User: The target is a DUF309 domain-containing protein from a Marinimicrobia bacterium.

Target sequence: MKLKSEILDKDDLIQEDLFLRGVKAFNERDFFEAHELWEELWSEYNLSDRIFVQGMIQAAVGFYHLFTDNLKGAKSLIQKSLNKLHNGSETIQWSKIHRNIDVEAFVKRLNICLEKLMVISDCSEFNLELVPSIVFTSKSNDG

Starting nanobody, numbered sequentially along the chain: EVQLVESGGGLVQAGGSLRLSCVASGITLDKGGSAWYRQPPGNERDWVATIILGSIIYADSVKGRFTVSRDNAKNTLYLQMNSLEPEDTATYYCWDYANRIWGQGTLVTVSS

Folding the sequences together gives this model.
Amino acid sequence: MKLKSEILDKDDLIQEDLFLRGVKAFNERDFFEAHELWEELWSEYNLSDRIFVQGMIQAAVGFYHLFTDNLKGAKSLIQKSLNKLHNGSETIQWSKIHRNIDVEAFVKRLNICLEKLMVISDCSEFNLELVPSIVFTSKSNDG
Amino acid sequence: EVQLVESGGGLVQAGGSLRLSCVASGITLDKGGSAWYRQPPGNERDWVATIILGSIIYADSVKGRFTVSRDNAKNTLYLQMNSLEPEDTATYYCWDYANRIWGQGTLVTVSS
């Protein structure tokens, strides 16, 4: 237990670093980098929340497509992301807050983005102010 | 063959203005997104602004002071910086999302 705990603590630090660097990249609109960091996290570690991380990867890829003028890809990946993140009362549910981020707010914004993507015919019609930022939420982090 | 070249950096007094240019060659900037990033001395690279087909978003720290524009005929991305503060001191880079390339950067130093 102690040796396994010490090993997991080191792996936990690496995993947390990958996730948080992905959040920073996403919020800085470097969606390709966000996807790479989270894909490393997803592929190299045995995560209890693999579906959540995969949903985050797909959001990043979706906005990468939006930012590279690929409307079809943007719609497809944002939808796939929502399917993984908007997973209500099922056993692999994400709370409103997961990994210290406001998942509820993020999902609400993704839904708004998808609604707009579904009714436009070109990426230039999309209001970029709708692109979400990932918000940390904790009473201690707010201070 | 494919490159982004920033220019227009220099030393400027706090409260001043500067206009940066990023000229693309070997690629076109007329589709997809382009962005400005900056790297303060000794720090990580930070996002400044993104433009896609005339739609623009800015980082909160520069909103209202910086303006991005793109001239597709000249294949050039611009960053107009007003009300400069010492915290804006950084090497500024342009970025092309589709080709995933950076320019070499142009240094902006804001003295107070």

Reply: All structures and binding outcomes here come from computed models of the complex and its interface, not from measurements.

User: What does Ser55Thr do in the binder's CDR2?

Reply: The starting design has no reliable binding pose, so Ser55 has no known partners. Predicted binding is weaker with threonine. This variant cannot be placed reliably either, leaving the decline unexplained.

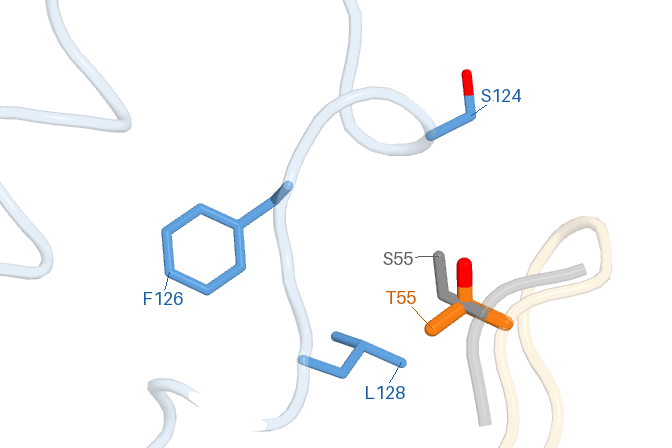
Ser55Thr, with the old side chain in gray, the new one in orange, and target Ser124, Phe126 and Leu128 in blue. Only one of the repeated predictions is pictured each time, with dashes for its possible hydrogen bonds; the text goes by what most predictions agree on, which may be fewer bonds.

User: What about Gly33Val in CDR1?

Reply: Gly33 likewise has no dependable contacts. The variant is less likely to bind, by the model, and its placement is too uncertain to show why.

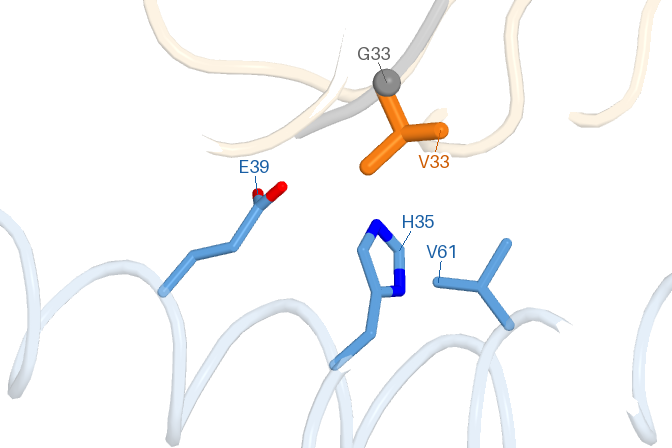
Gly33Val near target His35, Glu39 and Val61, with the old binder laid onto the new pose.

User: And Thr50Arg in CDR2?

Reply: What Thr50 touches is unresolved. Predicted affinity decreases with the long, positively charged arginine, and no trustworthy pose emerges.

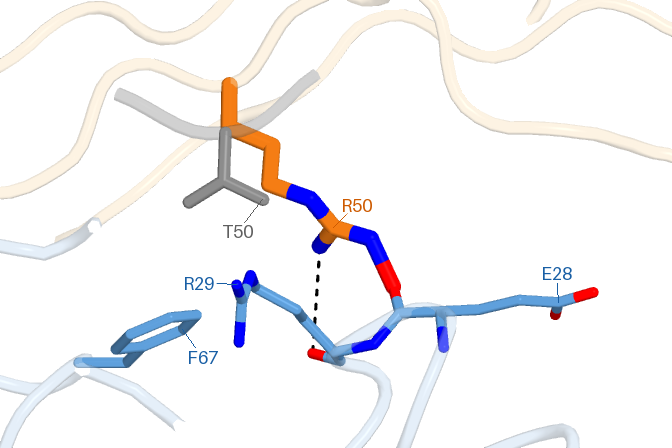
Thr50Arg with target Glu28, Arg29 and Phe67.

User: How does Ser55Glu fare?

Reply: This puts a negative charge on a position whose partners are unknown. The variant is a poorer predicted binder, again without a clear pose to interpret.

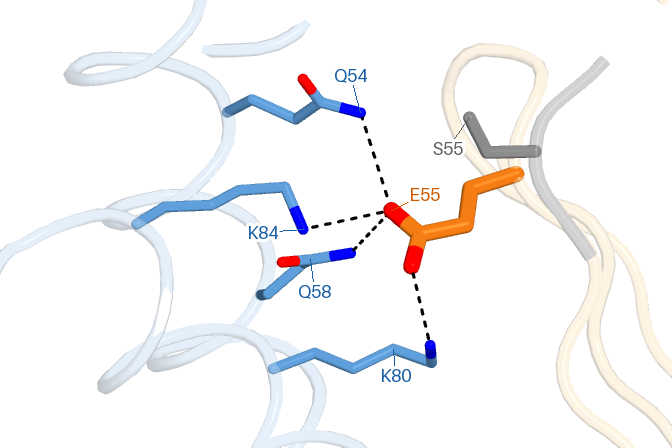
Ser55Glu near target Gln54, Gln58, Lys80 and Lys84, with the old binder superimposed on the new pose.

User: What happens with Thr50Leu + Leu53Tyr + Tyr97Ile?

Reply: These span CDR2 and CDR3, and none of the original residues has established contacts. Together they give weaker predicted binding. The pose stays uncertain and no single substitution can be blamed. The starting design remains the current lead.

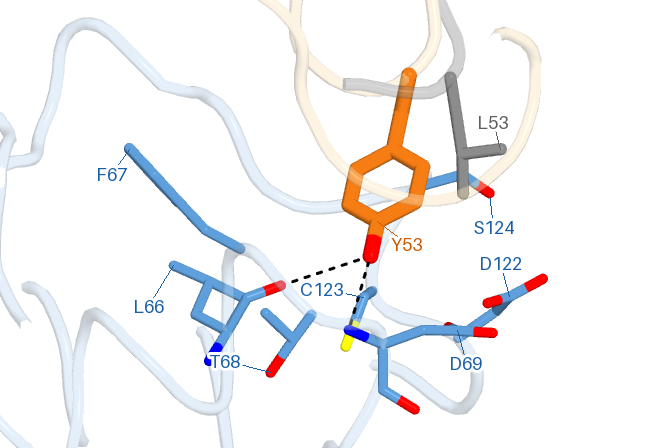
Leu53Tyr with target Leu66, Phe67, Thr68, Asp69 and Asp122 through Ser124.

User: What does Ile56Thr do in CDR2?

Reply: Ile56 has no assignable partners. Predicted binding is stronger, and this variant becomes the current lead. The nanobody now adopts a credible pose, although Thr56 only grazes target Leu128. That contact explains little; a smaller, more polar residue may simply suit the loop here.

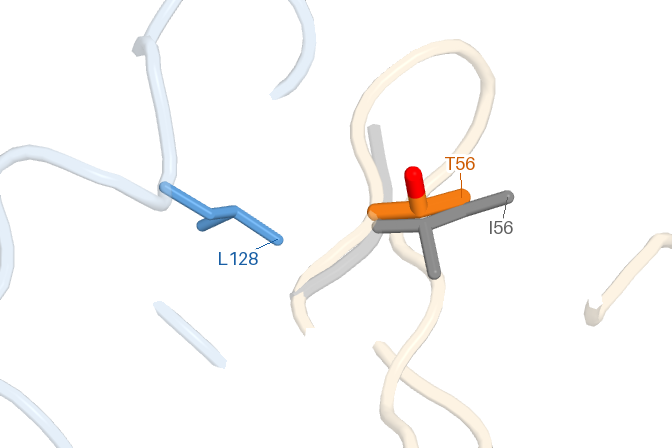
Ile56Thr beside target Leu128.

User: How about Ile52Leu in the same loop?

Reply: Ile52 rests against target Phe67 and Leu128. Predicted affinity increases greatly, so the substitution is kept. Leu52 retains the packing with target Leu128 but not Phe67. Elsewhere, binder framework residue Tyr37 gains contact with target Glu28, while binder Tyr97 loses a backbone hydrogen bond to target Tyr64. Moving the side chain's branch point may let the whole nanobody settle more favorably.

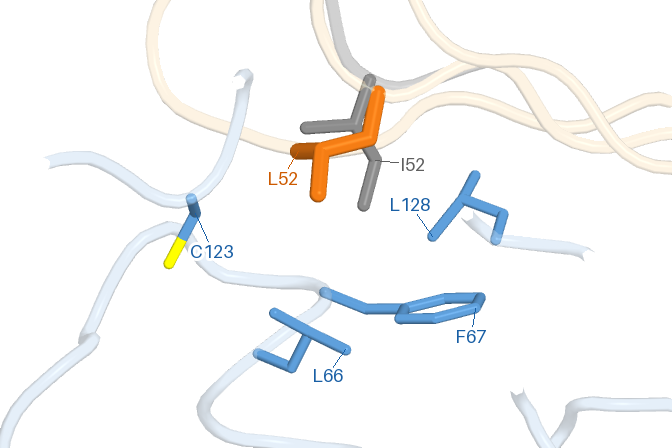
Ile52Leu among target Leu66, Phe67, Cys123 and Leu128.

User: What comes of Tyr97Trp in CDR3?

Reply: Tyr97 hydrogen-bonds to the backbone of target Arg29 and lies against target Phe67. The variant is a far poorer predicted binder and has no dependable pose. Tryptophan is still aromatic, but it is bulkier and lacks the hydroxyl, so it probably cannot reproduce both interactions.

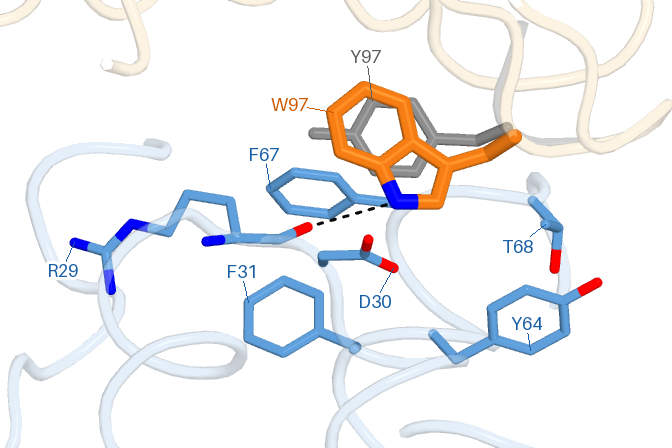
Tyr97Trp with target Arg29, Asp30, Phe31, Tyr64, Phe67 and Thr68.

User: And Lys31Arg in CDR1?

Reply: Lys31 brushes target Thr68 and Asp69. Predicted binding is essentially unchanged, and the current lead keeps lysine. Arg31 makes only slight contact with target Asp69, suggesting that either positive side chain serves similarly near this acidic residue.

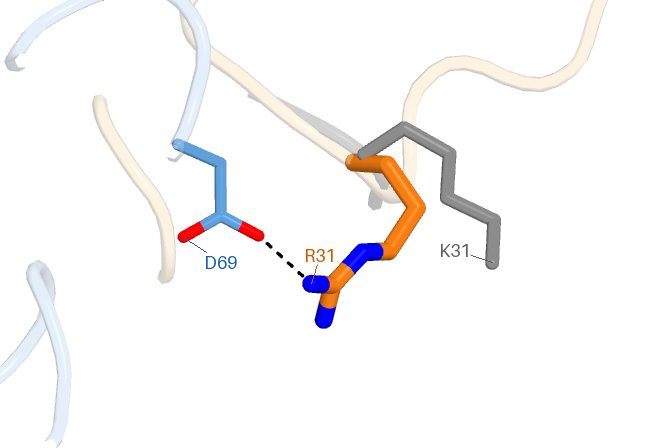
Lys31Arg beside target Asp69.

User: What about Tyr97Lys?

Reply: The tyrosine bridges the target's Arg29 backbone and Phe67. With lysine, the nanobody is much less likely to bind, by the model, and its placement becomes unreliable. Taken with the tryptophan result, this suggests the site favors a ring of tyrosine's size with a hydrogen-bonding tip.

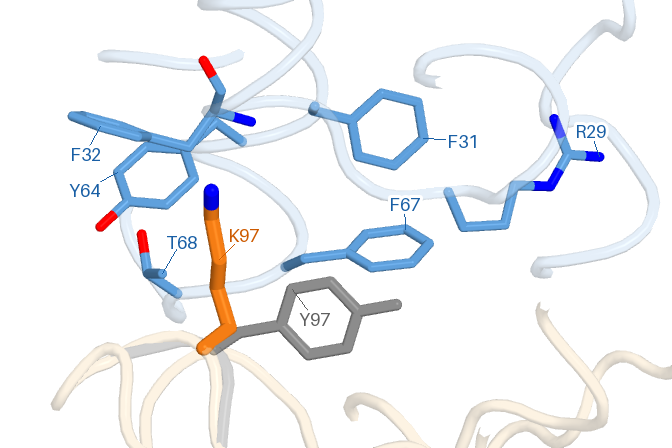
Tyr97Lys laid onto the earlier pose, near target Arg29, Phe31, Phe32, Tyr64, Phe67 and Thr68.

User: How does Leu53Gly in CDR2 fare?

Reply: Leu53 sits against target Ser124. Predicted binding is much stronger, making this the current lead. Gly53 hardly reaches that serine, and the binder also loses the salt bridge from its Asp46 to target Lys24 and the packing of its Ile57 against target Glu129. These losses do not explain the gain. Glycine may relax the loop or remove a greasy side chain from a polar spot.

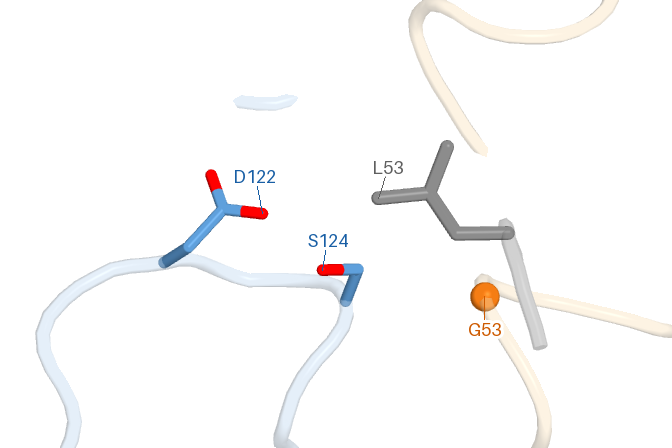
Leu53Gly with target Asp122 and Ser124.

User: What does Ala98Leu do in CDR3?

Reply: Ala98 lightly touches target Thr68. Predicted affinity stays about level, so the current lead stands. Leu98 packs more fully against that threonine, but the added contact apparently contributes little.

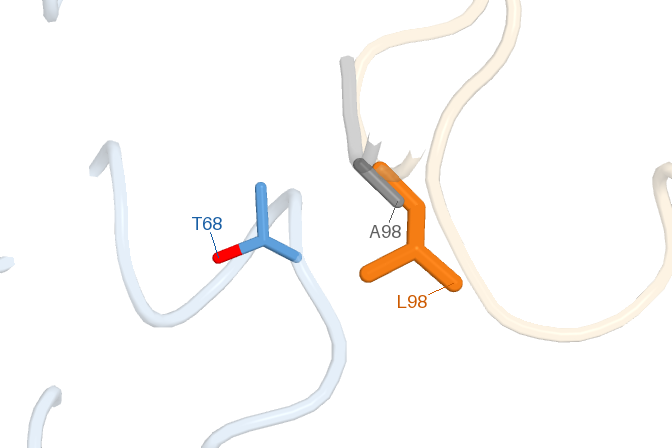
Ala98Leu beside target Thr68.

User: And Lys31Arg + Gly32Gln + Thr50Ala?

Reply: Lys31 skims target Thr68 and Asp69, Gly32 just reaches target Phe67, and Thr50 packs against that same phenylalanine. Predicted affinity decreases sharply, and no convincing pose remains. Lys31Arg alone was neutral in an earlier lead, which hints at crowding from Gln32 or lost packing at Ala50, but their effects cannot be separated.

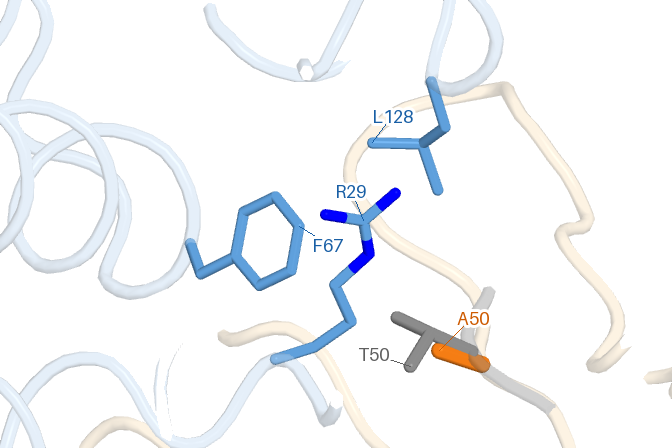
Thr50Ala, with the variant laid onto the earlier pose near target Arg29, Phe67 and Leu128.

User: What happens with Gly33Ala + Ile57Ser + Ala98Leu?

Reply: Gly33 shares a backbone-to-backbone hydrogen bond with target Phe67, Ile57 lies against target Leu128, and Ala98 grazes target Thr68. The variant is a better predicted binder, and all three substitutions enter the current lead.

Ala33 keeps the hydrogen bond and adds packing against target Phe67, Ser57 largely withdraws from target Leu128, and Leu98 rests on target Thr68. Binder Thr50 and Leu52 gain contacts with target Leu128 and Ser124, respectively. A closer fit over the hydrophobic patch may be responsible. Ala98Leu alone changed little, but no single substitution can be credited.

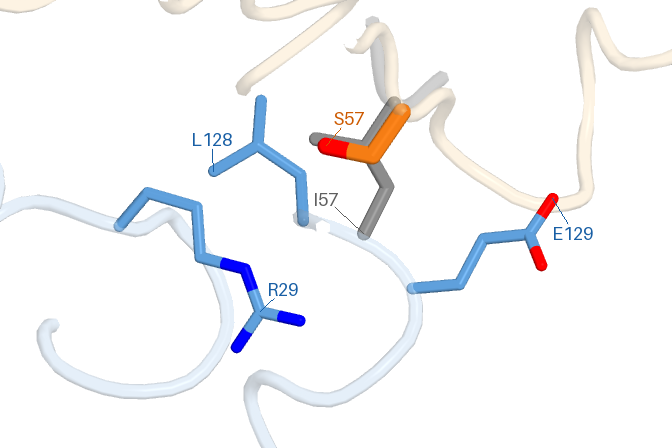
Ile57Ser with target Arg29, Leu128 and Glu129.

User: How about Leu98Ser?

Reply: Leu98 leans on target Thr68. Predicted binding is about the same with serine, and leucine stays. Ser98 only brushes target Phe67 and Thr68, which again suggests that packing from this position matters little.

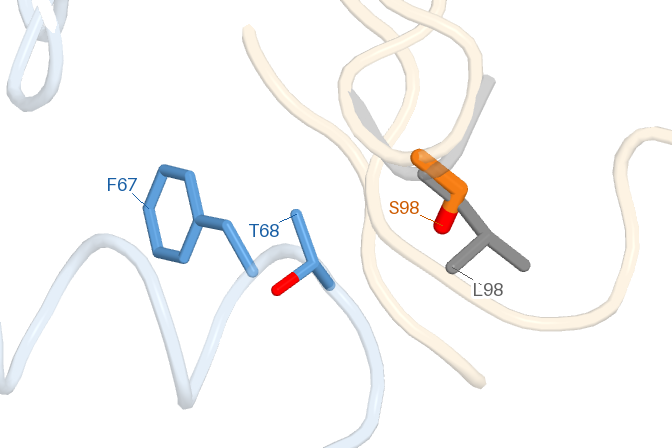
Leu98Ser beside target Phe67 and Thr68.

User: What does Ala33Pro do?

Reply: Ala33 holds target Phe67 through both packing and a backbone hydrogen bond. Predicted binding is weaker, so alanine is retained. Pro33 preserves the packing but loses the bond. Binder Thr50 also loses its packing with target Phe67, as does binder Leu52 with target Leu66 and Cys123. In exchange, binder Ser55 bonds to the backbone of target Phe126, and binder Tyr97 packs against target Arg29. Proline has no backbone amide hydrogen to donate, a likely reason for the decline.

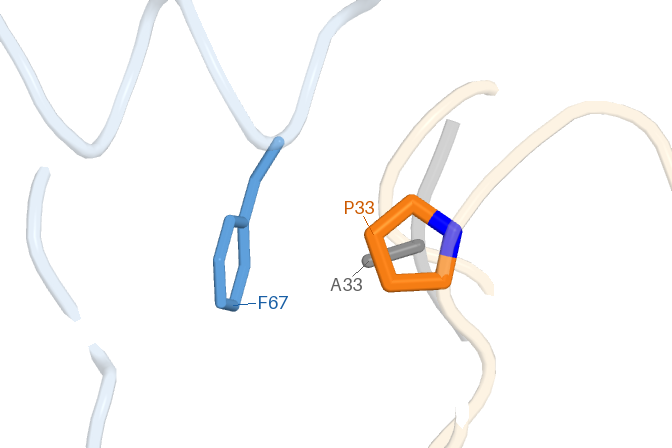
Ala33Pro beside target Phe67.

User: What comes of Thr50Lys + Gly53Asn + Ser57Glu?

Reply: Thr50 nestles against target Phe67 and Leu128, while Gly53 and Ser57 lightly touch target Ser124 and Leu128, respectively. By the model, this variant is far less likely to bind, and it cannot be placed with confidence. Charges beside the hydrophobic patch or the loss of glycine's flexibility could each contribute.

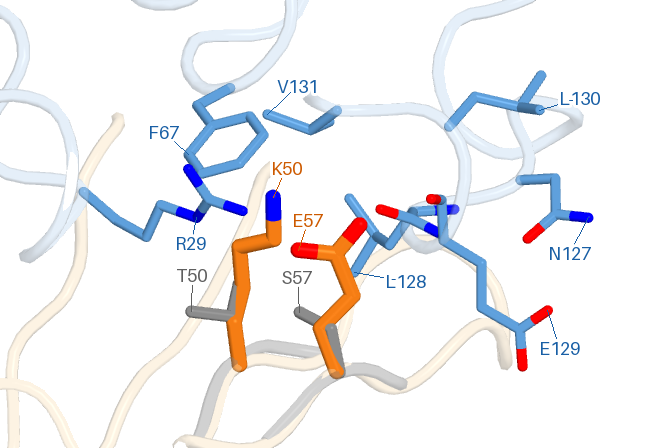
Thr50Lys + Ser57Glu laid onto the earlier pose, near target Arg29, Phe67 and Asn127 through Val131.

User: And Ile51Leu in CDR2?

Reply: Ile51 has only marginal contact with target Leu128. Predicted affinity is little changed, and the current lead keeps isoleucine. Leu51 makes the same glancing contact, so the difference in shape probably matters little to the interface.

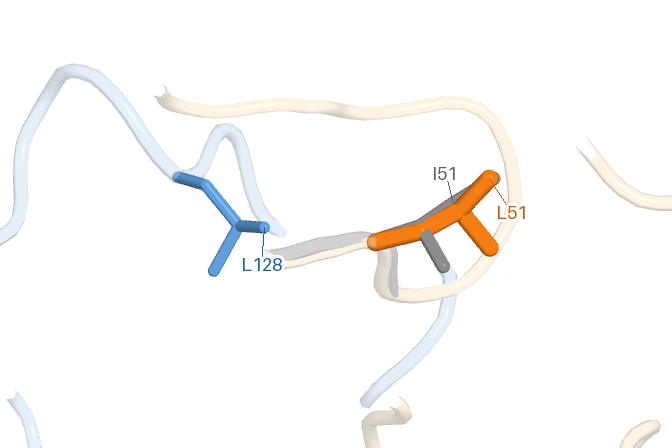
Ile51Leu beside target Leu128.

User: Which design is best overall?

Reply: It carries Gly33Ala + Ile52Leu + Leu53Gly + Ile56Thr + Ile57Ser + Ala98Leu. Its predicted binding is much stronger than the starting design's, and its interface is modelled with confidence.

Final sequence: EVQLVESGGGLVQAGGSLRLSCVASGITLDKGASAWYRQPPGNERDWVATILGGSTSYADSVKGRFTVSRDNAKNTLYLQMNSLEPEDTATYYCWDYLNRIWGQGTLVTVSS

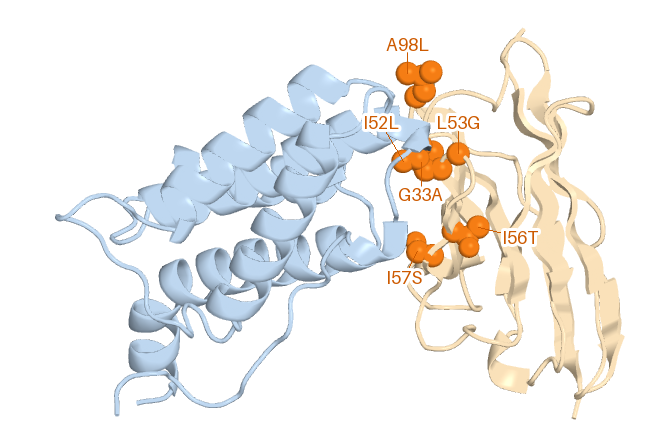
The final complex, with the target in pale blue, the binder in pale orange and side chains that differ from the start as orange spheres.

User: What does this target want from a binder?

Reply: The predictions favor a close, uncharged fit around target Phe67 and Leu128. On the binder, that means a small residue at 33 that can donate a backbone hydrogen bond, threonine at 50 touching both target residues, and leucine at 52 covering target Leu66, Cys123, Ser124 and Leu128. Binder Ser55 bonds to the backbone of target Leu128, and binder Tyr97 links target Phe67 to the Arg29 backbone. Glycine at 53 and threonine at 56 are favored despite little direct contact.

The binder's framework supplies a polar flank. Its Tyr37 and Trp47 engage target Glu28 and Arg29, and its Glu44 and Asp46 form salt bridges with target Lys24 in the final model, though Asp46 also sits near the like charge of target Glu28. No variant tests these framework positions.

Binder positions 31 and 51 tolerate conservative substitutions, and 98 accepts alanine, leucine or serine. The predictions argue against replacing Tyr97 or putting proline at 33 and, with less structural support, against valine at 33, long positive side chains at 50, and threonine or glutamate at 55.